# Tuning a nanobody against a TlpA family disulfide reductase

The target, a TlpA family protein disulfide reductase from Carboxylicivirga: MLAQEVENITISQLKERVAAGADTLYVINFWATWCHPCVEELPIFESDEVQQLGSNLKVLLVSLDFKSQKEKQLLPFLSKRQIKPEVVLLDERNPNEWIDKIDATWSGAIPATVVYHQKKKAFHEGEMDVPSLLELISNVQ

The starting nanobody: QVQLVESGGGLVQAGGSLRLSCAASGSISSIYLWGWYRQAPGKQRELVAAIDSLGGIEYADSVKGRFTLSRDNAKNTVYLQMNSLKPEDTAVYYCNVLTNGAYWGQGTQVTVSS

Predicted complex (target, then binder):
Amino acid sequence: MLAQEVENITISQLKERVAAGADTLYVINFWATWCHPCVEELPIFESDEVQQLGSNLKVLLVSLDFKSQKEKQLLPFLSKRQIKPEVVLLDERNPNEWIDKIDATWSGAIPATVVYHQKKKAFHEGEMDVPSLLELISNVQ
Amino acid sequence: QVQLVESGGGLVQAGGSLRLSCAASGSISSIYLWGWYRQAPGKQRELVAAIDSLGGIEYADSVKGRFTLSRDNAKNTVYLQMNSLKPEDTAVYYCNVLTNGAYWGQGTQVTVSS
């Protein structure tokens, strides 16, 4: 049985995890199974170029799928695609409050990626490729 | 950009029905998520109902069984059929669309009198 356990998480809990991570480079991607460009970009987070950044790298895929669709939509998708990075399901009630907690310039559209390292942050709204993800990461190193 | 026009709000007695419409126009490629939020005075905006591009629908527990969300892709319009309305449903209802960006309508008032 390879079904991934998916924790429900708030933005505050996400930020607490990042703050507790010391020297960890966090690459956090906001996505959903119903978002075609999100799904198309998922492989970049497991690319050789990104994985070569070292053992202090943590990729976290934050799903905006509905909680009611976790069992019949999200979990089967993760299993079929053999998604390896940790996936969590966003548990937030009010988008006007949590989107700004990630970045004030974020419209709420996905895909979107935020990277954190040693109190530095860089954010990107929109689809990425490997070179652009590496550039985003470079802004926090 | 994308424009959203809500309609169908108004004043109705408890037990009555209303049908909200949200029509999208402008630079739309694909709509991934389409739904309704509501905000009563002094309260936080809350999800009422939303539909994703795979046909998944979520309803707030407080409206389940009374409200029905539907989508007409040919008209780029989503509908919220609101039955068995209660005074607690009184709020401004906002349409929300996620496409190549996130967009909100201006809101339509729903008032349910006892």
């Amino acid at each position: 049985m390879l079904a991934q356990e998916v924790e429900n998480i708030t933005i505050s809990q996400l930020k607490e995890r990042v703050a507790a991570g010391a020297d960890t480079l966090y690459v956090i991607n906001f996505w959903a199974t119903w978002c075609h460009p999100c799904v198309e970009e998922l492989p970049i987070f497991e690319s050789d170029e990104v994985q070569q950044l070292g053992s202090n790298l943590k990729v976290l895929l934050v799903s905006l799928d509905f909680k009611s669709q976790k069992e019949k939509q999200l979990l089967p998708f993760l299993s079929k695609r053999q998604i390896k990075p940790e996936v969590v399901l966003l548990d937030e009630r009010n988008p006007n409050e949590w989107i700004d907690k990630i970045d004030a310039t974020w419209s709420g559209a996905i895909p979107a990626t935020v990277v954190y390292h040693q109190k530095k942050k860089a954010f990107h709204e929109g689809e990425m490729d490997v070179p652009s993800l590496l550039e985003l990461i470079s802004n926090v190193q | 950009q994308v424009q959203l026009v809500e309609s169908g709000g108004g004043l109705v007695q408890a037990g009555g029905s209303l049908r909200l419409s949200c029509a999208a126009s402008g630079s739309i490629s694909s709509i991934y998520l389409w739904g309704w939020y509501r905000q009563a005075p002094g309260k936080q905006r809350e999800l009422v109902a939303a539909i994703d591009s795979l046909g998944g629908i979520e309803y707030a527990d407080s409206v389940k069984g009374r409200f029905t969300l539907s989508r007409d892709n040919a008209k780029n319009t989503v509908y919220l059929q609101m039955n068995s309305l209660k005074p607690e449903d009184t709020a401004v209802y906002y349409c929300n669309v996620l496409t190549n960006g996130a967009y909100w309508g201006q809101g339509t008032q729903v008032t349910v009198s006892s």

Numbering is sequential along each chain and follows no antibody scheme. All structures and binding effects here are computed, not measured, and may be mistaken.

The site includes the target's T33–P37 stretch, a loop bearing F66, S68, Q69 and Q73, and the segments R93–E97 and S107–I110. At the start, nanobody residues from all three complementarity-determining regions (CDRs) surround the target's W34, while CDR1 and CDR2 also cover its F66. The nanobody's framework meets target P95 and E97.

Each variant is compared with its parent, the best design so far. Substitutions are always in the nanobody.

## 1. Y32V, D52S and E58G

This variant comes out far behind in the prediction. In the parent, Y32 of CDR1 lies against target W34, C35 and P37. In CDR2, D52 and E58 both touch target F66 and hydrogen-bond to target Q73 and S68, respectively. Shrinking all three plausibly removes too much contact surface, although the variant has no reliable pose to inspect. The parent stays.

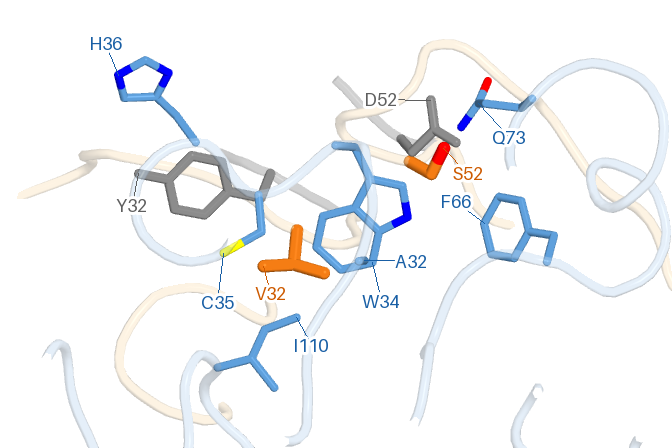
Y32V and D52S overlaid on the parent's pose near target W34, C35, F66 and Q73, with old side chains gray, new ones orange and target residues blue. Throughout, dashed lines are the polar contacts of just the one model drawn; a bond that most other predictions lack is treated as absent in the text.

## 2. S53W, G56S and E58Y

These CDR2 substitutions are predicted to diminish binding sharply, and are dropped. The parent's S53 hydrogen-bonds to the backbone of target W34, G56 grazes target F66 and Q69, and E58 bonds to target S68. The variant cannot be placed with confidence. Two large rings may crowd the loop and disrupt those hydrogen bonds.

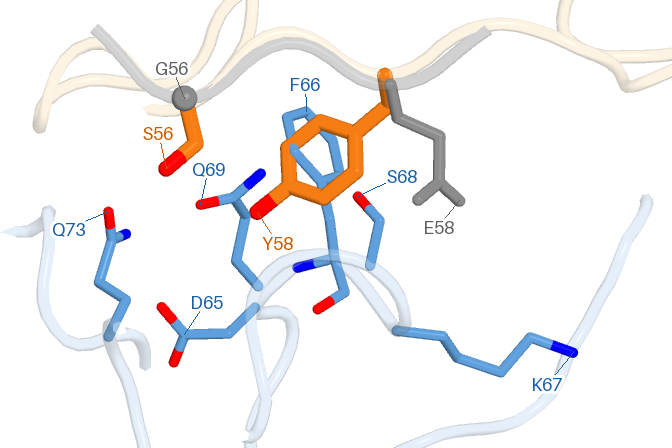
E58Y and G56S laid onto the parent's pose beside target F66, S68 and Q69.

## 3. D52N, G56A and A102S

The modelled interface improves, and this variant becomes the parent. N52 still rests against target W34 and F66, but lacks the hydrogen bond to Q73. The methyl group of A56 reaches target Q69. In CDR3, where A102 only skimmed target S107–A109, S102 packs against that stretch and hydrogen-bonds to the S107 backbone.

Small additions seem to fill gaps, outweighing both the lost bond and a lost contact between nanobody L54 and target T33. No single substitution can take the credit.

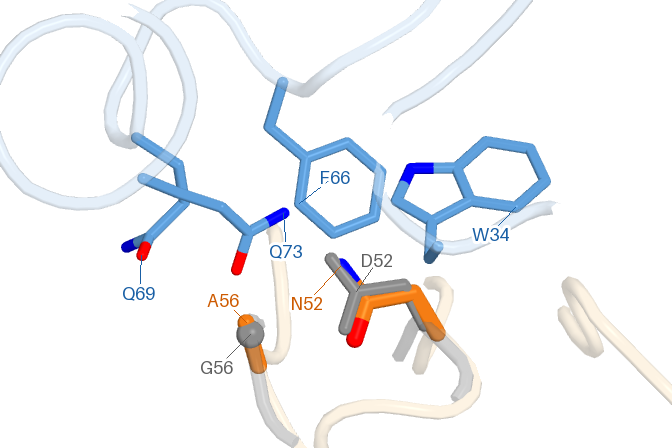
D52N and G56A with target W34, F66, Q69 and Q73.

## 4. Y32L, L33A and G101D

The modelled interaction gets much weaker, so the parent is kept. Its Y32 and L33 both cover target W34, with L33 also reaching F66, while G101 in CDR3 brushes target S107 and A109. No dependable pose emerges for the variant. Trimming CDR1 may uncover the target's aromatic rings, and aspartate may fit poorly where there was no side chain.

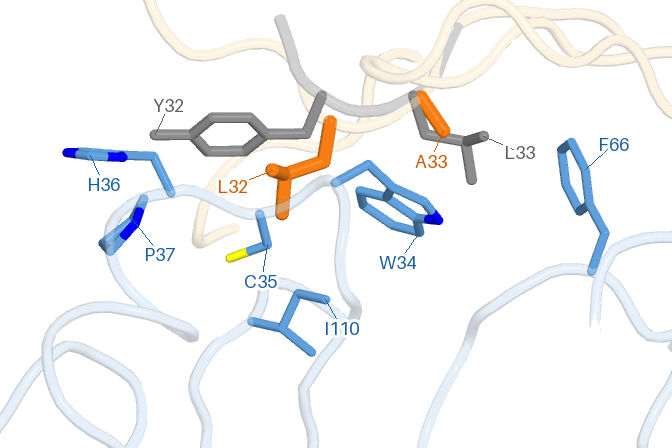
Y32L and L33A superimposed on the parent's pose near target W34, C35, P37 and F66.

## 5. L98I

This lone CDR3 substitution is predicted to be very harmful and is set aside. L98 sits against target W34, A109 and I110, whereas the variant's placement is uncertain. Isoleucine is the same size as leucine but branches closer to the backbone, a shape that may fit badly in this particular parent.

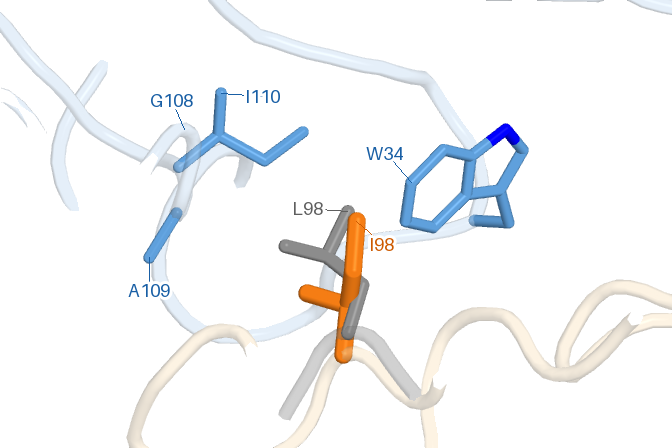
L98I beside target W34, G108, A109 and I110.

## 6. L33Q, E58W and G101F

The modelled interface deteriorates greatly, and none of these is retained. Glutamine puts a polar group where L33 meets target W34 and F66. Tryptophan replaces the carboxylate that bonds to target S68, and phenylalanine adds bulk near target S107. Any of these could be costly, but there is no trustworthy pose to tell them apart.

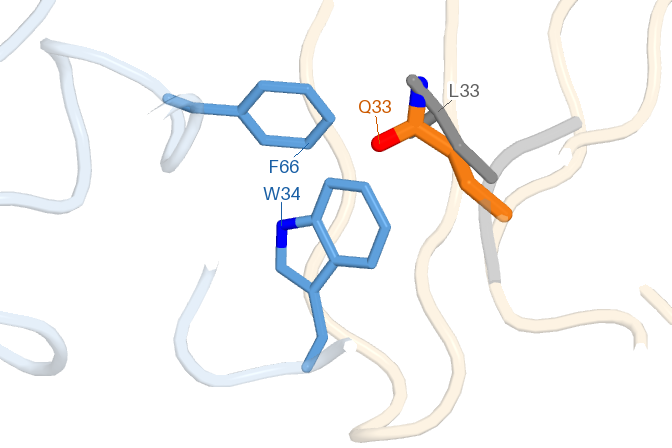
L33Q with target W34 and F66.

## 7. S53N, I57V and S102N

The variant falls behind in the prediction and is discarded. Both asparagines preserve the serines' hydrogen bonds, to the backbones of target W34 and S107, and V57 stays at the fringe of target F66, as I57 did. Elsewhere, nanobody N52 loses its packing against target F66. A small shift in CDR2 may therefore matter even when these hydrogen bonds survive.

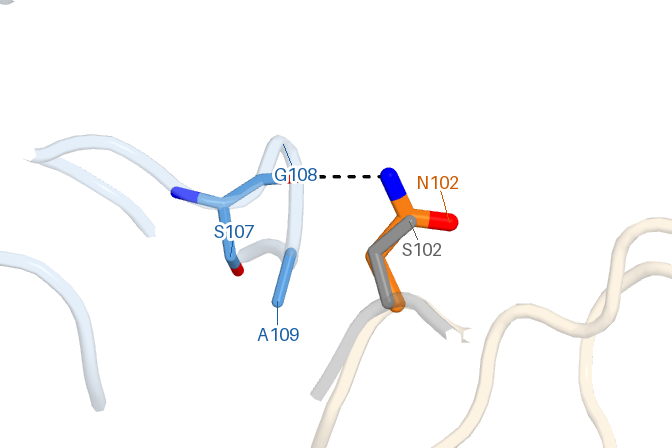
S102N next to target S107, G108 and A109.

## 8. A50N, T99Y and S102P

Together these are predicted to diminish binding greatly, leaving the parent in place. N50 in CDR2 touches target F66 as alanine did, but brings a polar amide to a nonpolar ring. In CDR3, Y99 finds no stable partner, whereas T99 grazed target I110. P102 loses the hydrogen bond to target S107 and the contact with A109, consistent with proline having no hydrogen-bond donor.

Nanobody E58 also loses its bond to target S68. A new one from the backbone of nanobody R45 to target N94 apparently cannot compensate.

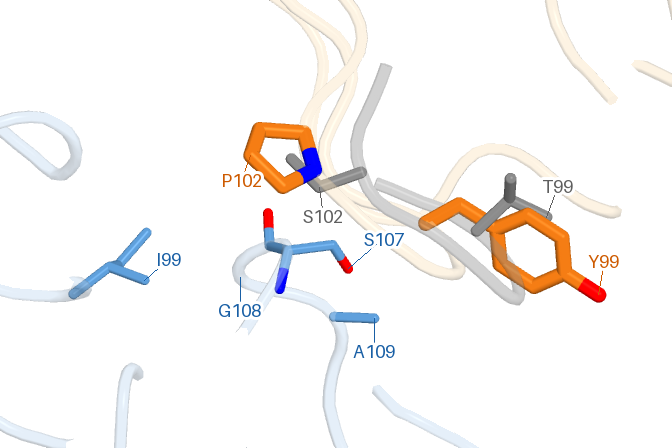
S102P and T99Y with the target's I99, S107, G108 and A109.

## 9. Y32L

On its own, Y32L makes the modelled interaction weaker, and the parent keeps tyrosine. Leucine maintains contact with target W34 and C35 but no longer reaches P37. Aromatic rings often pack well against proline, so that lost contact may explain the cost here.

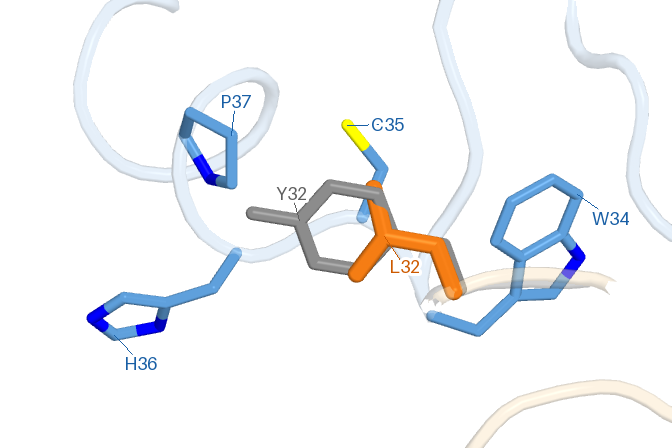
Y32L beside target W34, C35, H36 and P37.

## 10. L54Y, A56L and S102I

This combination lands far behind in the prediction and is not carried forward. In the parent, L54 contacts target W34 and Q73, A56 meets target Q69, and S102 bonds to target S107. All three side chains grow, and position 102 loses its hydroxyl. Crowding is a reasonable guess, though the new contacts cannot be assigned reliably.

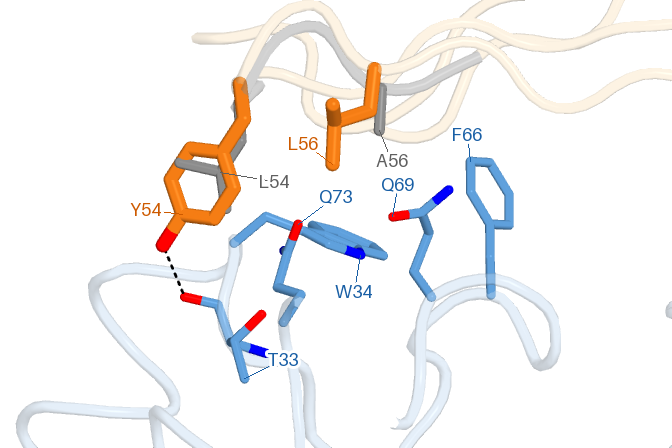
L54Y and A56L overlaid on the parent's pose near target W34, F66, Q69 and Q73.

## 11. A56T

A56T is predicted to be harmful, so alanine stays. Threonine keeps the contact with target Q69 and adds one with F66, but nanobody A50 loses its own contact with that ring. The branched side chain may nudge CDR2 out of its snug fit, gaining one contact at the expense of another.

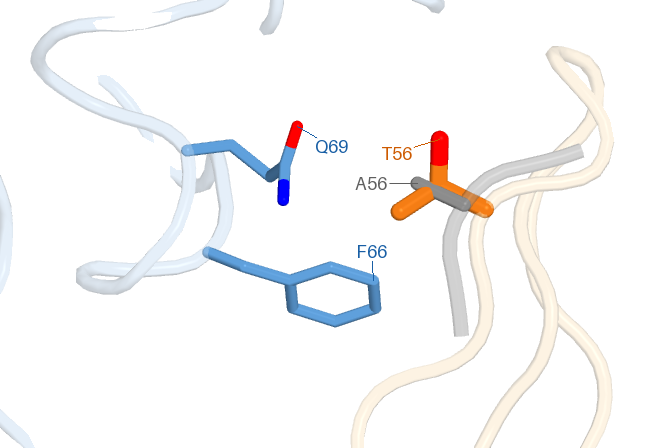
A56T with target F66 and Q69.

## 12. S30E and E58D

This pair is predicted to boost binding and is carried forward. D58 remains against target F66 and exchanges glutamate's hydrogen bond to target S68 for a salt bridge with target R93. In CDR1, E30 lightly touches target H36, where serine had no lasting contact. Nanobody L98 and S102 lose their packing against target A109 and G108, respectively. The charge pair is an appealing explanation, but neither substitution is tested alone.

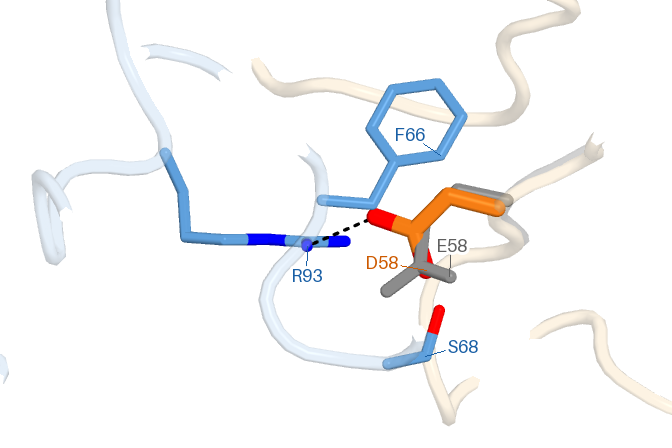
E58D among target F66, S68 and R93.

## 13. Y32M, N52L and S53F

The modelled interaction becomes far weaker, and the parent stands. Its Y32 now spans target W34 through P37, N52 meets target W34 and F66, and S53 bonds to the W34 backbone. The variant yields no credible pose. Phenylalanine cannot reproduce a hydroxyl's hydrogen bond, and the extra hydrophobic bulk may not fit around the target's tryptophan.

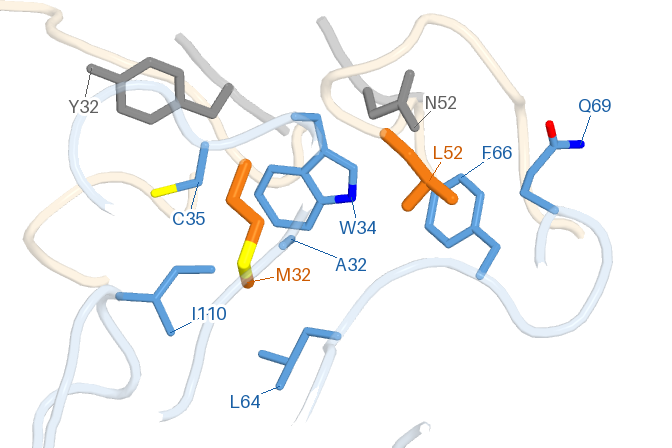
Y32M and N52L placed on the parent's pose near target W34, C35 and F66.

## 14. I57T

With this CDR2 substitution the modelled interface improves, giving a new parent. Threonine, like isoleucine, only brushes target F66. Nanobody Q44, L98 and S102 actually lose packing against target E97, W34 and A109, respectively. The contacts do not explain the gain.

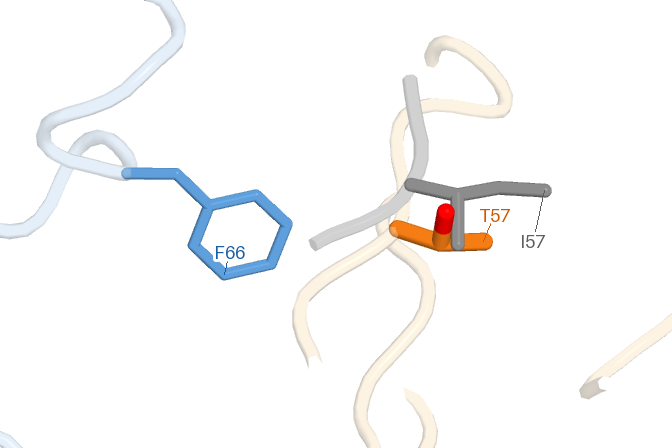
I57T beside target F66.

## 15. S29G, Y32L and L98I

This variant comes out ahead in the prediction, and all three substitutions are kept. Position 29 in CDR1 makes no persistent target contact as either serine or glycine. L32 gives up tyrosine's contact with target H36 but holds W34, C35 and P37. I98 settles against target A109, where the parent's L98 only skimmed G108 and A109.

Y32L and L98I are each predicted to be harmful alone in an earlier parent. Here, however, L32 reaches target P37, and L98 has already lost its packing against target W34, so replacing it may cost less. Glycine might also let CDR1 adjust, but its role is not isolated.

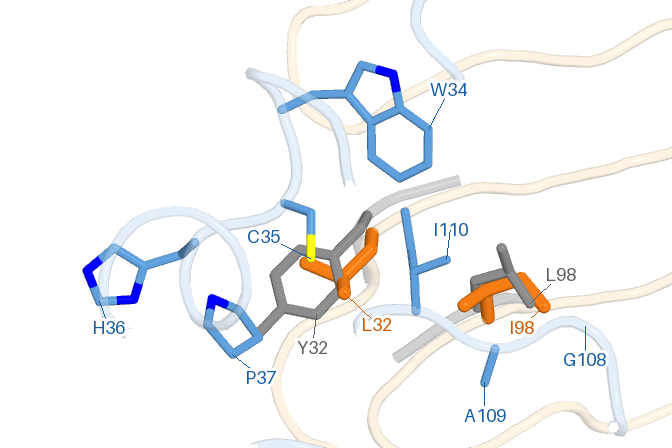
Y32L and L98I with target W34–P37 and G108–I110.

## The resulting design

Variant 15 is the best overall and comes out far ahead of the start in the prediction: QVQLVESGGGLVQAGGSLRLSCAASGSIGEILLWGWYRQAPGKQRELVAAINSLGATDYADSVKGRFTLSRDNAKNTVYLQMNSLKPEDTAVYYCNVITNGSYWGQGTQVTVSS

It carries S29G, S30E, Y32L, D52N, G56A, I57T, E58D, L98I and A102S, and its interface is modelled with confidence. Some contacts have changed along the way. Target R93 now pairs with nanobody D61 instead of D58, and S102 touches target S107 without the hydrogen bond.

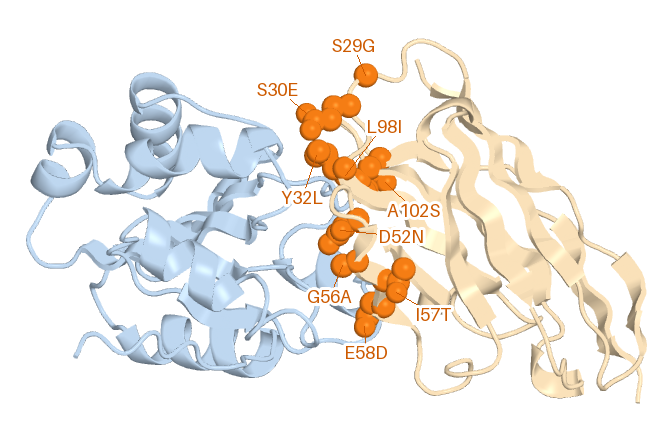
The whole final complex, with the target pale blue, the nanobody pale orange and side chains that differ from the start as orange spheres.

## What this target wants from a binder

The predictions favor close packing around target W34 and F66. Leucines at nanobody positions 32, 33 and 54 cover W34, while L33, A50, N52, A56 and D58 surround F66. The preferred CDR2 side chains are mostly compact: alanine at 50 and 56, threonine at 57, aspartate at 58, and serine at 53 to bond with the target's backbone.

Beyond this core, the models favor an aliphatic residue at 98 and serine at 102, facing target S107–A109. Framework residues Y37, R45, L47 and D61 engage target R93–N96 through packing, backbone hydrogen bonds and a salt bridge.

The predictions disfavor combinations that put large rings at 53, 54 or 58, shrink L33 or make it polar, or enlarge G101, although these changes are never tested singly. At 32 and 98, the preferred side chain depends on the rest of the nanobody, so a substitution predicted to be harmful in one parent can be worth revisiting in another.